Side-chain replacements in a minibinder against a BrnT family toxin

The target is a BrnT family toxin from Burkholderiales.

Target sequence: MPIWDEPKRRENIRKHGYDFPGCERIFDGPVWVYEDKRVAYGELRLCAVGWFQGQVMHMTYTEREDDFQVISLREAEKYEVSKFFQEVPY

Starting minibinder sequence: EKFYSPEEVAKKLEEKLEEIKAQIEASGEGGFTERQKANIALFEKMSQGYINILVAKAKREGSMSEKELEKALKRMQDQAEGFIESLKKQ

Here is the predicted structure of the unmutated complex.
Amino acid sequence: MPIWDEPKRRENIRKHGYDFPGCERIFDGPVWVYEDKRVAYGELRLCAVGWFQGQVMHMTYTEREDDFQVISLREAEKYEVSKFFQEVPY
Amino acid sequence: EKFYSPEEVAKKLEEKLEEIKAQIEASGEGGFTERQKANIALFEKMSQGYINILVAKAKREGSMSEKELEKALKRMQDQAEGFIESLKKQ
Repeated sequence: MPIWDEPKRRENIRKHGYDFPGCERIFDGPVWVYEDKRVAYGELRLCAVGWFQGQVMHMTYTEREDDFQVISLREAEKYEVSKFFQEVPY
Repeated sequence: EKFYSPEEVAKKLEEKLEEIKAQIEASGEGGFTERQKANIALFEKMSQGYINILVAKAKREGSMSEKELEKALKRMQDQAEGFIESLKKQ
């Protein structure tokens, strides 16, 4: 189940226009997952690029023992859309 | 401030999808591989899903503003350009 910091949720709505509830559905279809190498300070951060709400979306998250914590959710940029279609199995 | 009925929203979004399909066809120079064909089908299915979501929203709200519709049209185009870029690399 996804968890999140409430101020981060509000910030994501303000900045990107997307809310976090339901974000786990990005994993219901084809998804490209990679490690966010910009991560500092000992926490593994992952990016999922996948199908969500009719668009190719980009989600930054971190895995927890039984959950994952969503940090940001936004539209994929053009190069991320291109990479998604290159990476996912058909 | 201009607003569109759900029927007008559906028409404009479907017209945009037809424009995008033409852009995709033009990018292939008369032929696509089986992998490209599968990805085209997936992309078109995703795009129709986005249209359905936006039309349902317009029906619930009674209308959609011109600003919101223009933003949706731009998002469809940006996603299509990313997808077309992926076809050039396959």

Every structure and outcome described here comes from computational prediction, and none has been measured in an experiment.

1. The first variant, R35I, replaces binder Arg35, which hydrogen-bonds from helix 2 to the backbone of target Val88 and rests against target Tyr90. The result is a predicted loss, so the starting design remains the running best. The variant cannot be placed reliably on the target. A short, branched isoleucine may lack the reach and hydrogen bonding needed here.

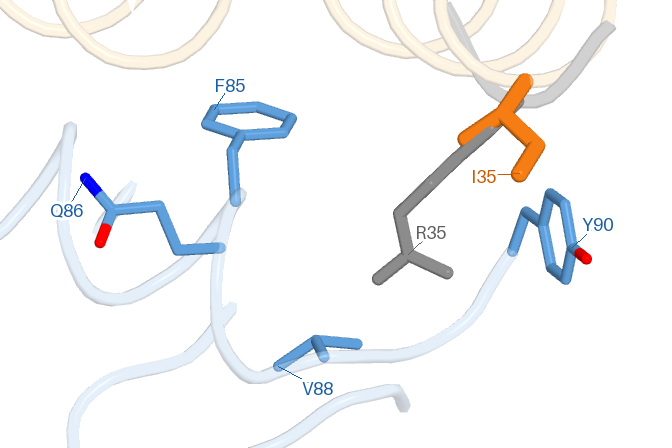
R35I with target Phe85, Gln86, Val88 and Tyr90, showing the old side chain in gray, the new one in orange and target residues in blue. Dashes in these pictures mark polar contacts in a single prediction; the description keeps to bonds found in a majority of the models.

2. M46Q and R75N come together. Binder Met46, in helix 2, touches target Trp51, Val56 and Phe85, while binder Arg75, in helix 3, hydrogen-bonds to target Tyr18 and forms a salt bridge with target Glu75. Computed binding goes up sharply, and both replacements are carried forward. Gln46 keeps the Trp51 contact, and Asn75 hydrogen-bonds to Glu75. Neutral polar groups may fit these sites better, but neither replacement can be credited alone.

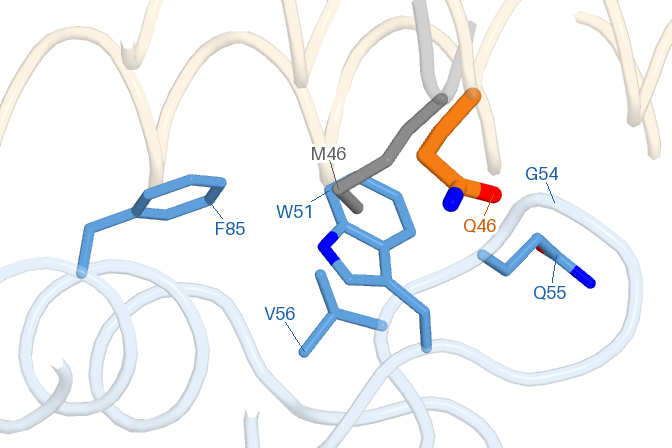
M46Q with target Trp51, Gly54, Gln55, Val56 and Phe85.

3. D78Q alters binder Asp78, a helix 3 residue lying against target Lys78. The variant is predicted to bind far more weakly than the running best and is dropped. No dependable bound arrangement emerges. A plausible cause is the removal of a negative charge beside the positive lysine.

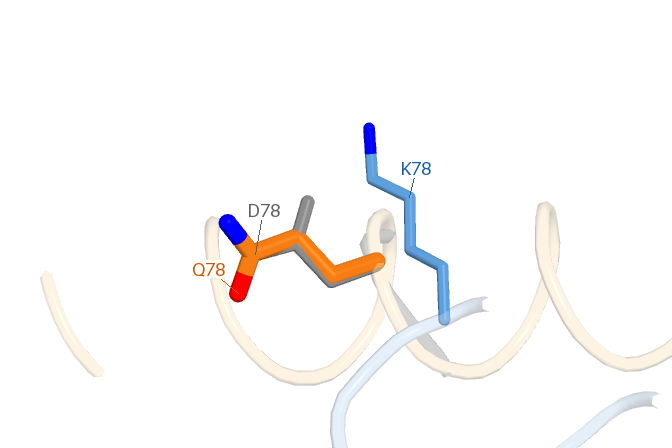
D78Q beside target Lys78, with the variant laid onto the earlier design's pose.

4. R35K exchanges binder Arg35, which rests on target Tyr90, for another basic residue. Computed binding goes down, and arginine stays. Lys35 only grazes the tyrosine. Since isoleucine also loses, the position seems to favor arginine's flat guanidinium group, which can lie against a ring and donate several hydrogen bonds.

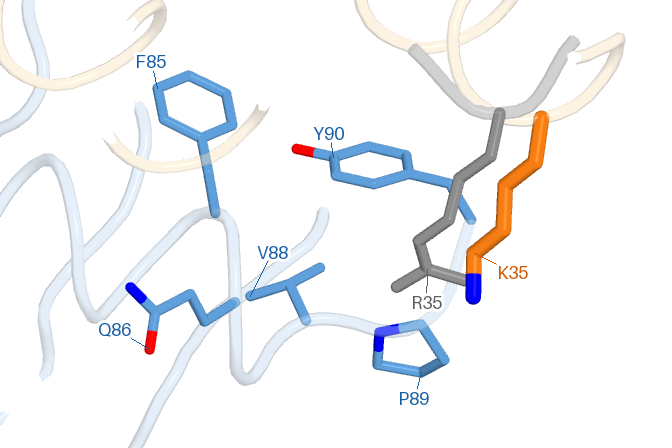
R35K with target Phe85, Gln86, Val88, Pro89 and Tyr90.

5. Y50N replaces binder Tyr50, in helix 2, where it contacts target Gly54 and Gln55. A large predicted gain makes this the running best. Asn50 retains both contacts and adds a hydrogen bond to the backbone of target Gln53, while binder Arg35 gains one to the backbone of target Phe85. The compact amide probably matches the exposed backbone of the Gln53 loop better than a bulky ring does.

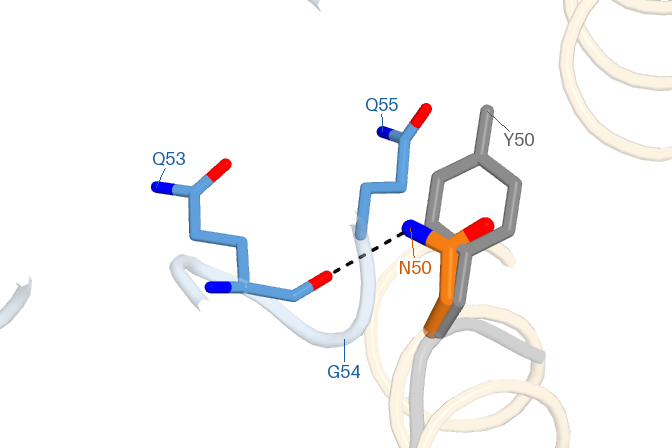
Y50N with target Gln53, Gly54 and Gln55.

6. E14Q and E70K change binder glutamates in helices 1 and 3, neither in steady contact with the target. The pair is predicted to bind more weakly and is not kept. The new residues also lack steady contacts, yet the binder shifts and its Arg35 loses the bond to target Phe85. The more positive net charge might matter, but local contacts do not explain the result.

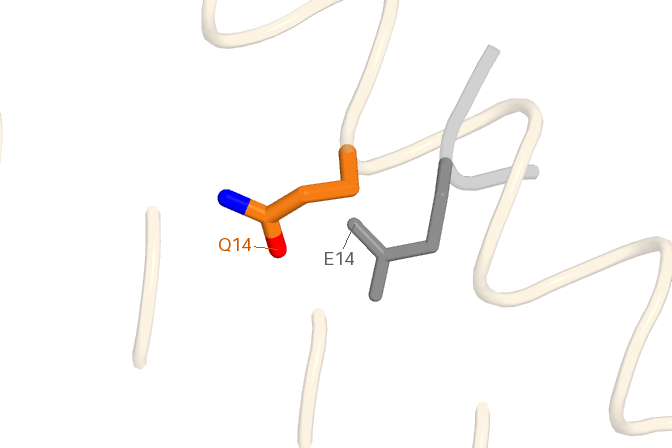
E14Q, with no target residue close enough to be drawn.

7. N50F replaces binder Asn50, which bonds to the backbone of target Gln53 and touches Gly54 and Gln55. Computed binding goes down steeply, so asparagine is retained. Phe50 still meets Gly54 and Gln55, but its ring cannot supply the hydrogen bond. Together with the tyrosine result, this suggests that the loop prefers a small polar partner to aromatic bulk.

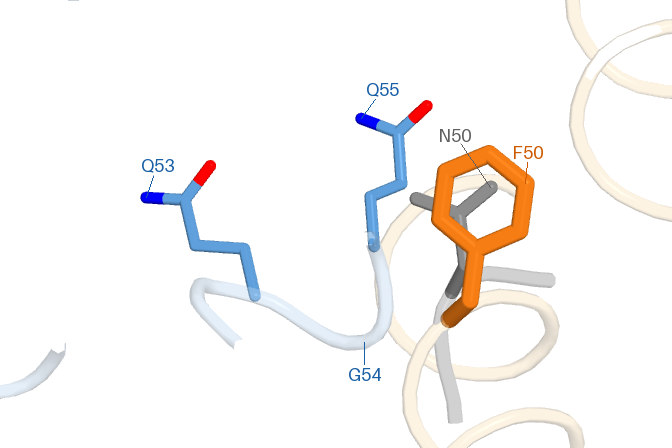
N50F with target Gln53, Gly54 and Gln55.

8. S86F changes binder Ser86, in helix 3, which sits against target Ser82 and Phe85 and hydrogen-bonds through its backbone to Ser82. The predicted loss is large, and the running best stands. The variant has no reliable placement on the target, perhaps because a phenyl ring cannot fit where the two helices approach closely.

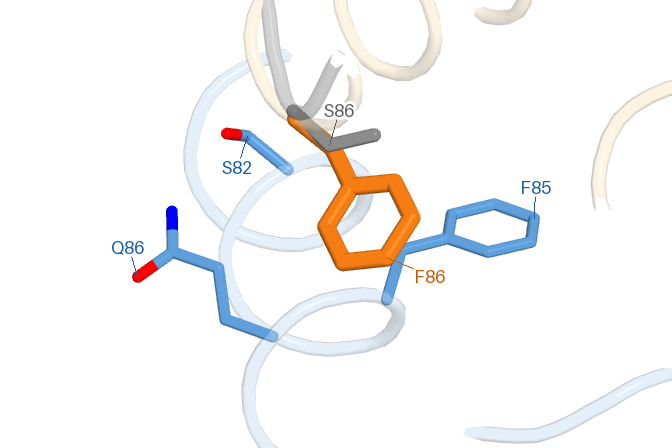
S86F with target Ser82, Phe85 and Gln86, the variant laid onto the earlier design's pose.

9. K89Y replaces binder Lys89, which touches target Gln86 from the end of helix 3. This variant is predicted to bind more tightly and becomes the running best. Tyr89 has the same partner, while binder Phe43 loses contact with target Phe85. The ring may offer the glutamine a broader, less mobile surface than lysine does.

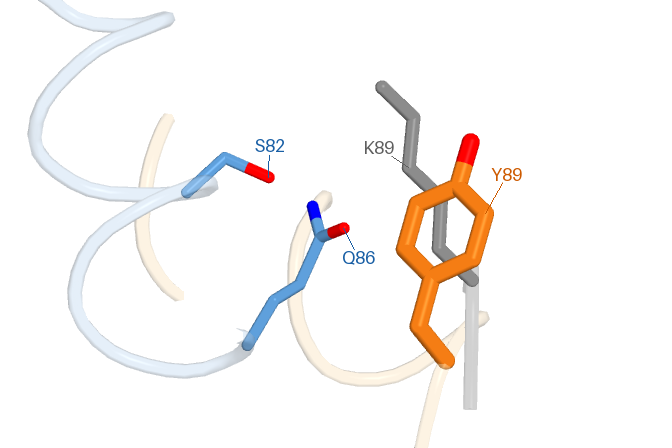
K89Y with target Ser82 and Gln86.

10. S86Q lengthens binder Ser86, still lying against target Ser82 and Phe85. Computed binding goes down markedly, and serine stays. The glutamine keeps both contacts, hydrogen-bonds to Ser82 and reaches target Gln86, but binder Arg35, Ala38 and Asn39 each lose an interaction. Accommodating the longer chain probably disturbs helix 2, at a cost the added contacts do not repay.

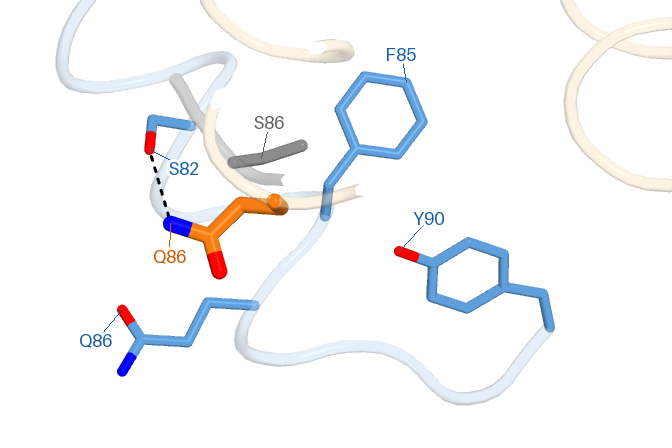
S86Q with target Ser82, Phe85, Gln86 and Tyr90.

11. Q79V is combined with S86Y. Binder Gln79, in helix 3, touches target Gln55 and Val56 and bonds to the Val56 backbone, while binder Ser86 meets target Ser82 and Phe85. A large predicted loss follows, and neither is kept. The bound arrangement is uncertain. Valine cannot make a side-chain hydrogen bond and tyrosine may crowd the interface, but the two effects cannot be separated.

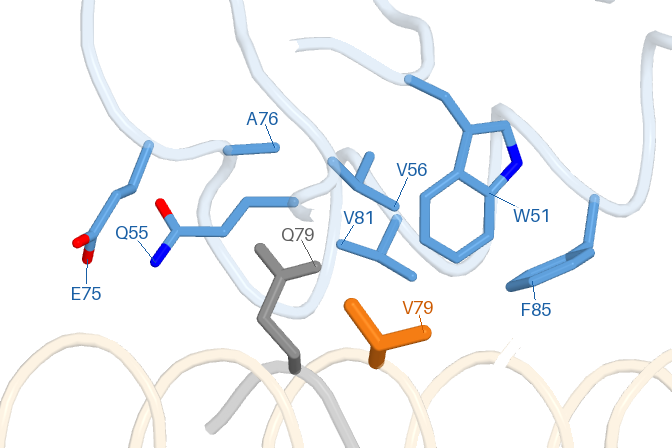
Q79V with target Trp51, Gln55, Val56, Glu75, Ala76, Val81 and Phe85.

12. G82L adds a side chain at binder Gly82, in helix 3, which only brushes target Lys78, Val81 and Ser82. The variant is predicted to bind much more weakly and is discarded. Leu82 contacts target Lys78, Val81 and Phe85, while binder Arg35 and Asn39 lose interactions with Phe85 and binder Leu42 leaves target Trp51. Glycine probably allows a close approach that leucine obstructs.

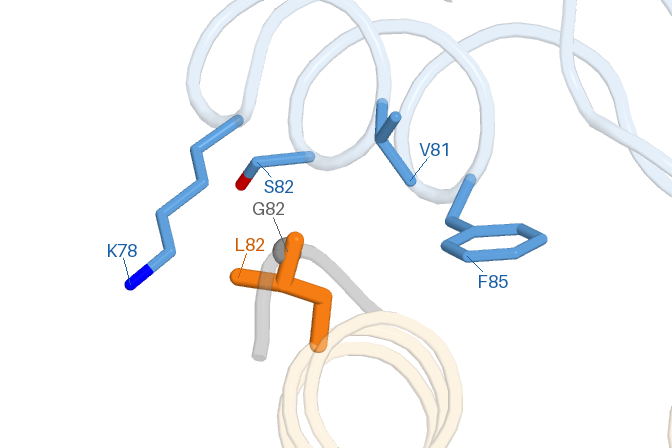
G82L with target Lys78, Val81, Ser82 and Phe85.

13. N50S shortens binder Asn50, the partner of target Gln53, Gly54 and Gln55. The outcome is a predicted loss, leaving the running best unchanged. Ser50 touches only Gly54 and makes no bond to Gln53. Being small and polar is apparently insufficient without asparagine's reach.

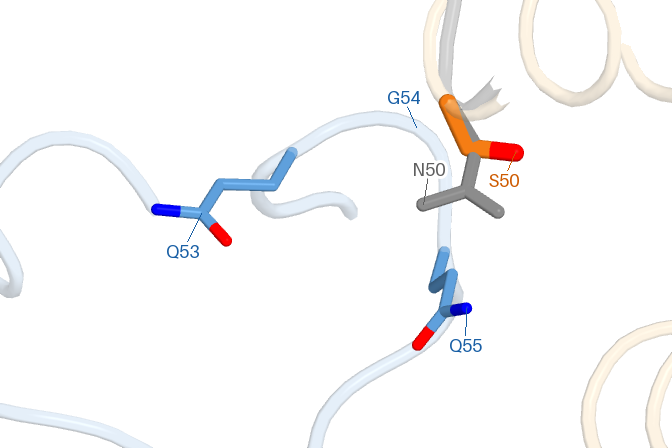
N50S with target Gln53, Gly54 and Gln55.

14. S86T adds a methyl group to binder Ser86, beside target Ser82 and Phe85. Computed binding goes down, and the replacement is dropped. Thr86 keeps both contacts, but binder Glu85 and Tyr89 part from target Ser82 and Gln86, respectively. Limited space would explain why this small addition costs less than phenylalanine or glutamine.

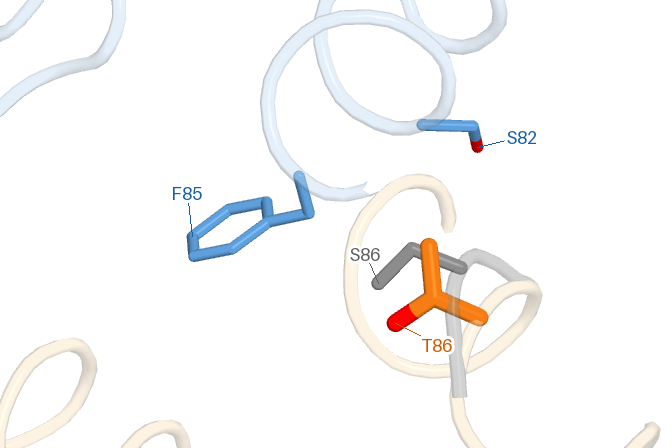
S86T with target Ser82 and Phe85.

15. Q90I changes the binder's terminal Gln90, which makes only glancing contact with target Phe85. Predicted binding is essentially unchanged, and the replacement is not adopted. Ile90 rests on target Gln86, while binder Arg35 loses its bond to Phe85. These changes may offset each other, or the chain end may matter little.

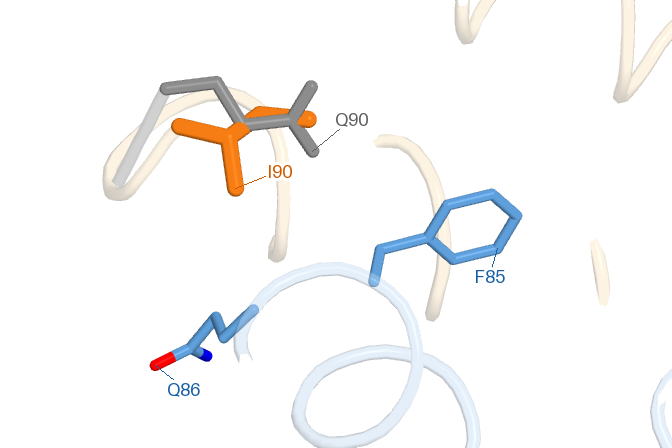
Q90I with target Phe85 and Gln86.

16. L42M and F83W alter binder Leu42, which meets target Trp51 from helix 2, and binder Phe83, which meets target Phe85 from helix 3. The variant is predicted to bind more weakly and is set aside. Both new residues keep these partners, but binder Ser86 loses contact with Phe85 and binder Arg35 with target Tyr90. The larger indole may displace its neighbors, although methionine could also contribute.

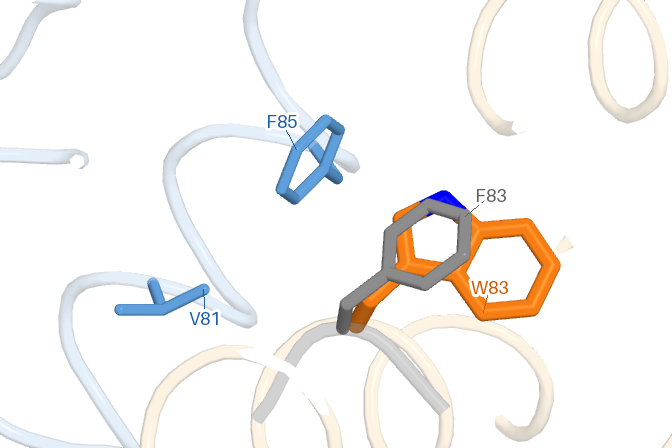
F83W with target Val81 and Phe85.

17. D78P and Y89E replace binder Asp78, now salt-bridged to target Lys78, and binder Tyr89, which lies on target Gln86. The pair brings a large predicted loss and is rejected. Pro78 scarcely reaches target Lys78 and Val81, while Glu89 still contacts Gln86. Proline removes the charge pair and may distort helix 3, but losing the tyrosine could add to the cost.

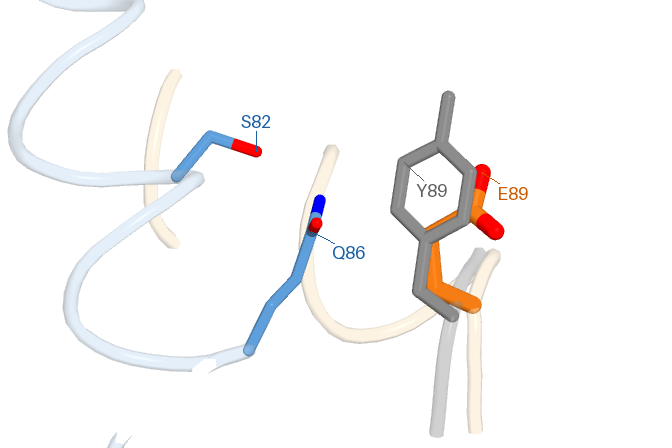
Y89E with target Ser82 and Gln86.

18. L42Q puts a polar residue in place of binder Leu42, against target Trp51. Computed binding holds about level, and leucine remains. Gln42 maintains the contact, and binder Lys71 gains a hydrogen bond to the backbone of target His16. This site does not appear to require a strictly hydrophobic side chain.

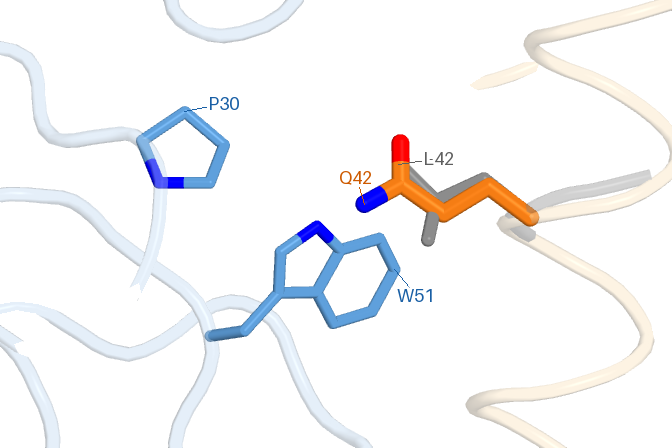
L42Q with target Pro30 and Trp51.

19. Q46R places a charge at binder Gln46, which touches target Trp51 and Gly54. The variant is predicted to bind more weakly, so glutamine stays. Arg46 keeps only the Trp51 contact, and binder Arg35 loses its bond to target Phe85. Arginine's length or charge may fit this site less well than a neutral amide.

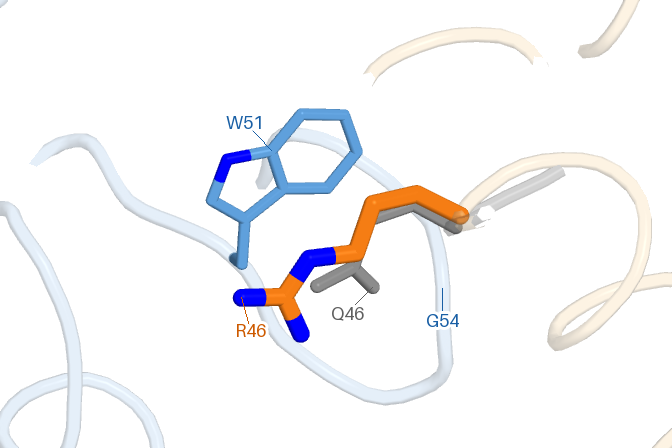
Q46R with target Trp51 and Gly54.

The best design overall is variant 9, which carries M46Q, Y50N, R75N and K89Y. It has a confidently modelled interface and is predicted to bind far more tightly than the starting design.

Final sequence: EKFYSPEEVAKKLEEKLEEIKAQIEASGEGGFTERQKANIALFEKQSQGNINILVAKAKREGSMSEKELEKALKNMQDQAEGFIESLKYQ

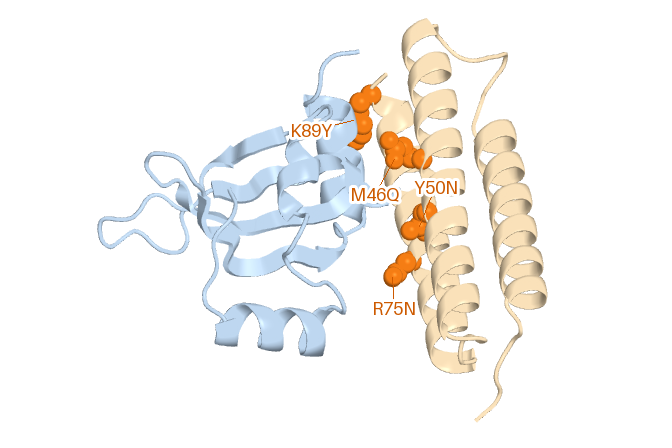
The final complex, with the target in pale blue, the binder in pale orange and side chains that differ from the start as orange spheres.

The predictions favor an interface carried by binder helices 2 and 3. On helix 2, they favor arginine at 35, against target Tyr90 and the Phe85 backbone, and asparagine at 50, reaching the backbone of target Gln53. On helix 3, they favor aspartate at 78, opposite target Lys78, and tyrosine at 89, against target Gln86. The neutral amides Gln46 and Asn75, facing target Trp51 and Glu75, are favored as a pair. Binder Gln79 and Phe83, which meet target Val56 and Phe85, seem worth retaining, although they are changed only in combinations. Binder positions 42 and 90 tolerate glutamine and isoleucine, respectively.

The predictions disfavor enlarging binder Gly82 or Ser86, even when the larger residue adds contacts. They also disfavor an aromatic ring or serine at 50, lysine or isoleucine at 35, arginine at 46, and removal of the negative charge at 78. Overall, the modelled target prefers polar groups of suitable length along its loops and very small residues where the binder passes its helix near Ser82 and Phe85.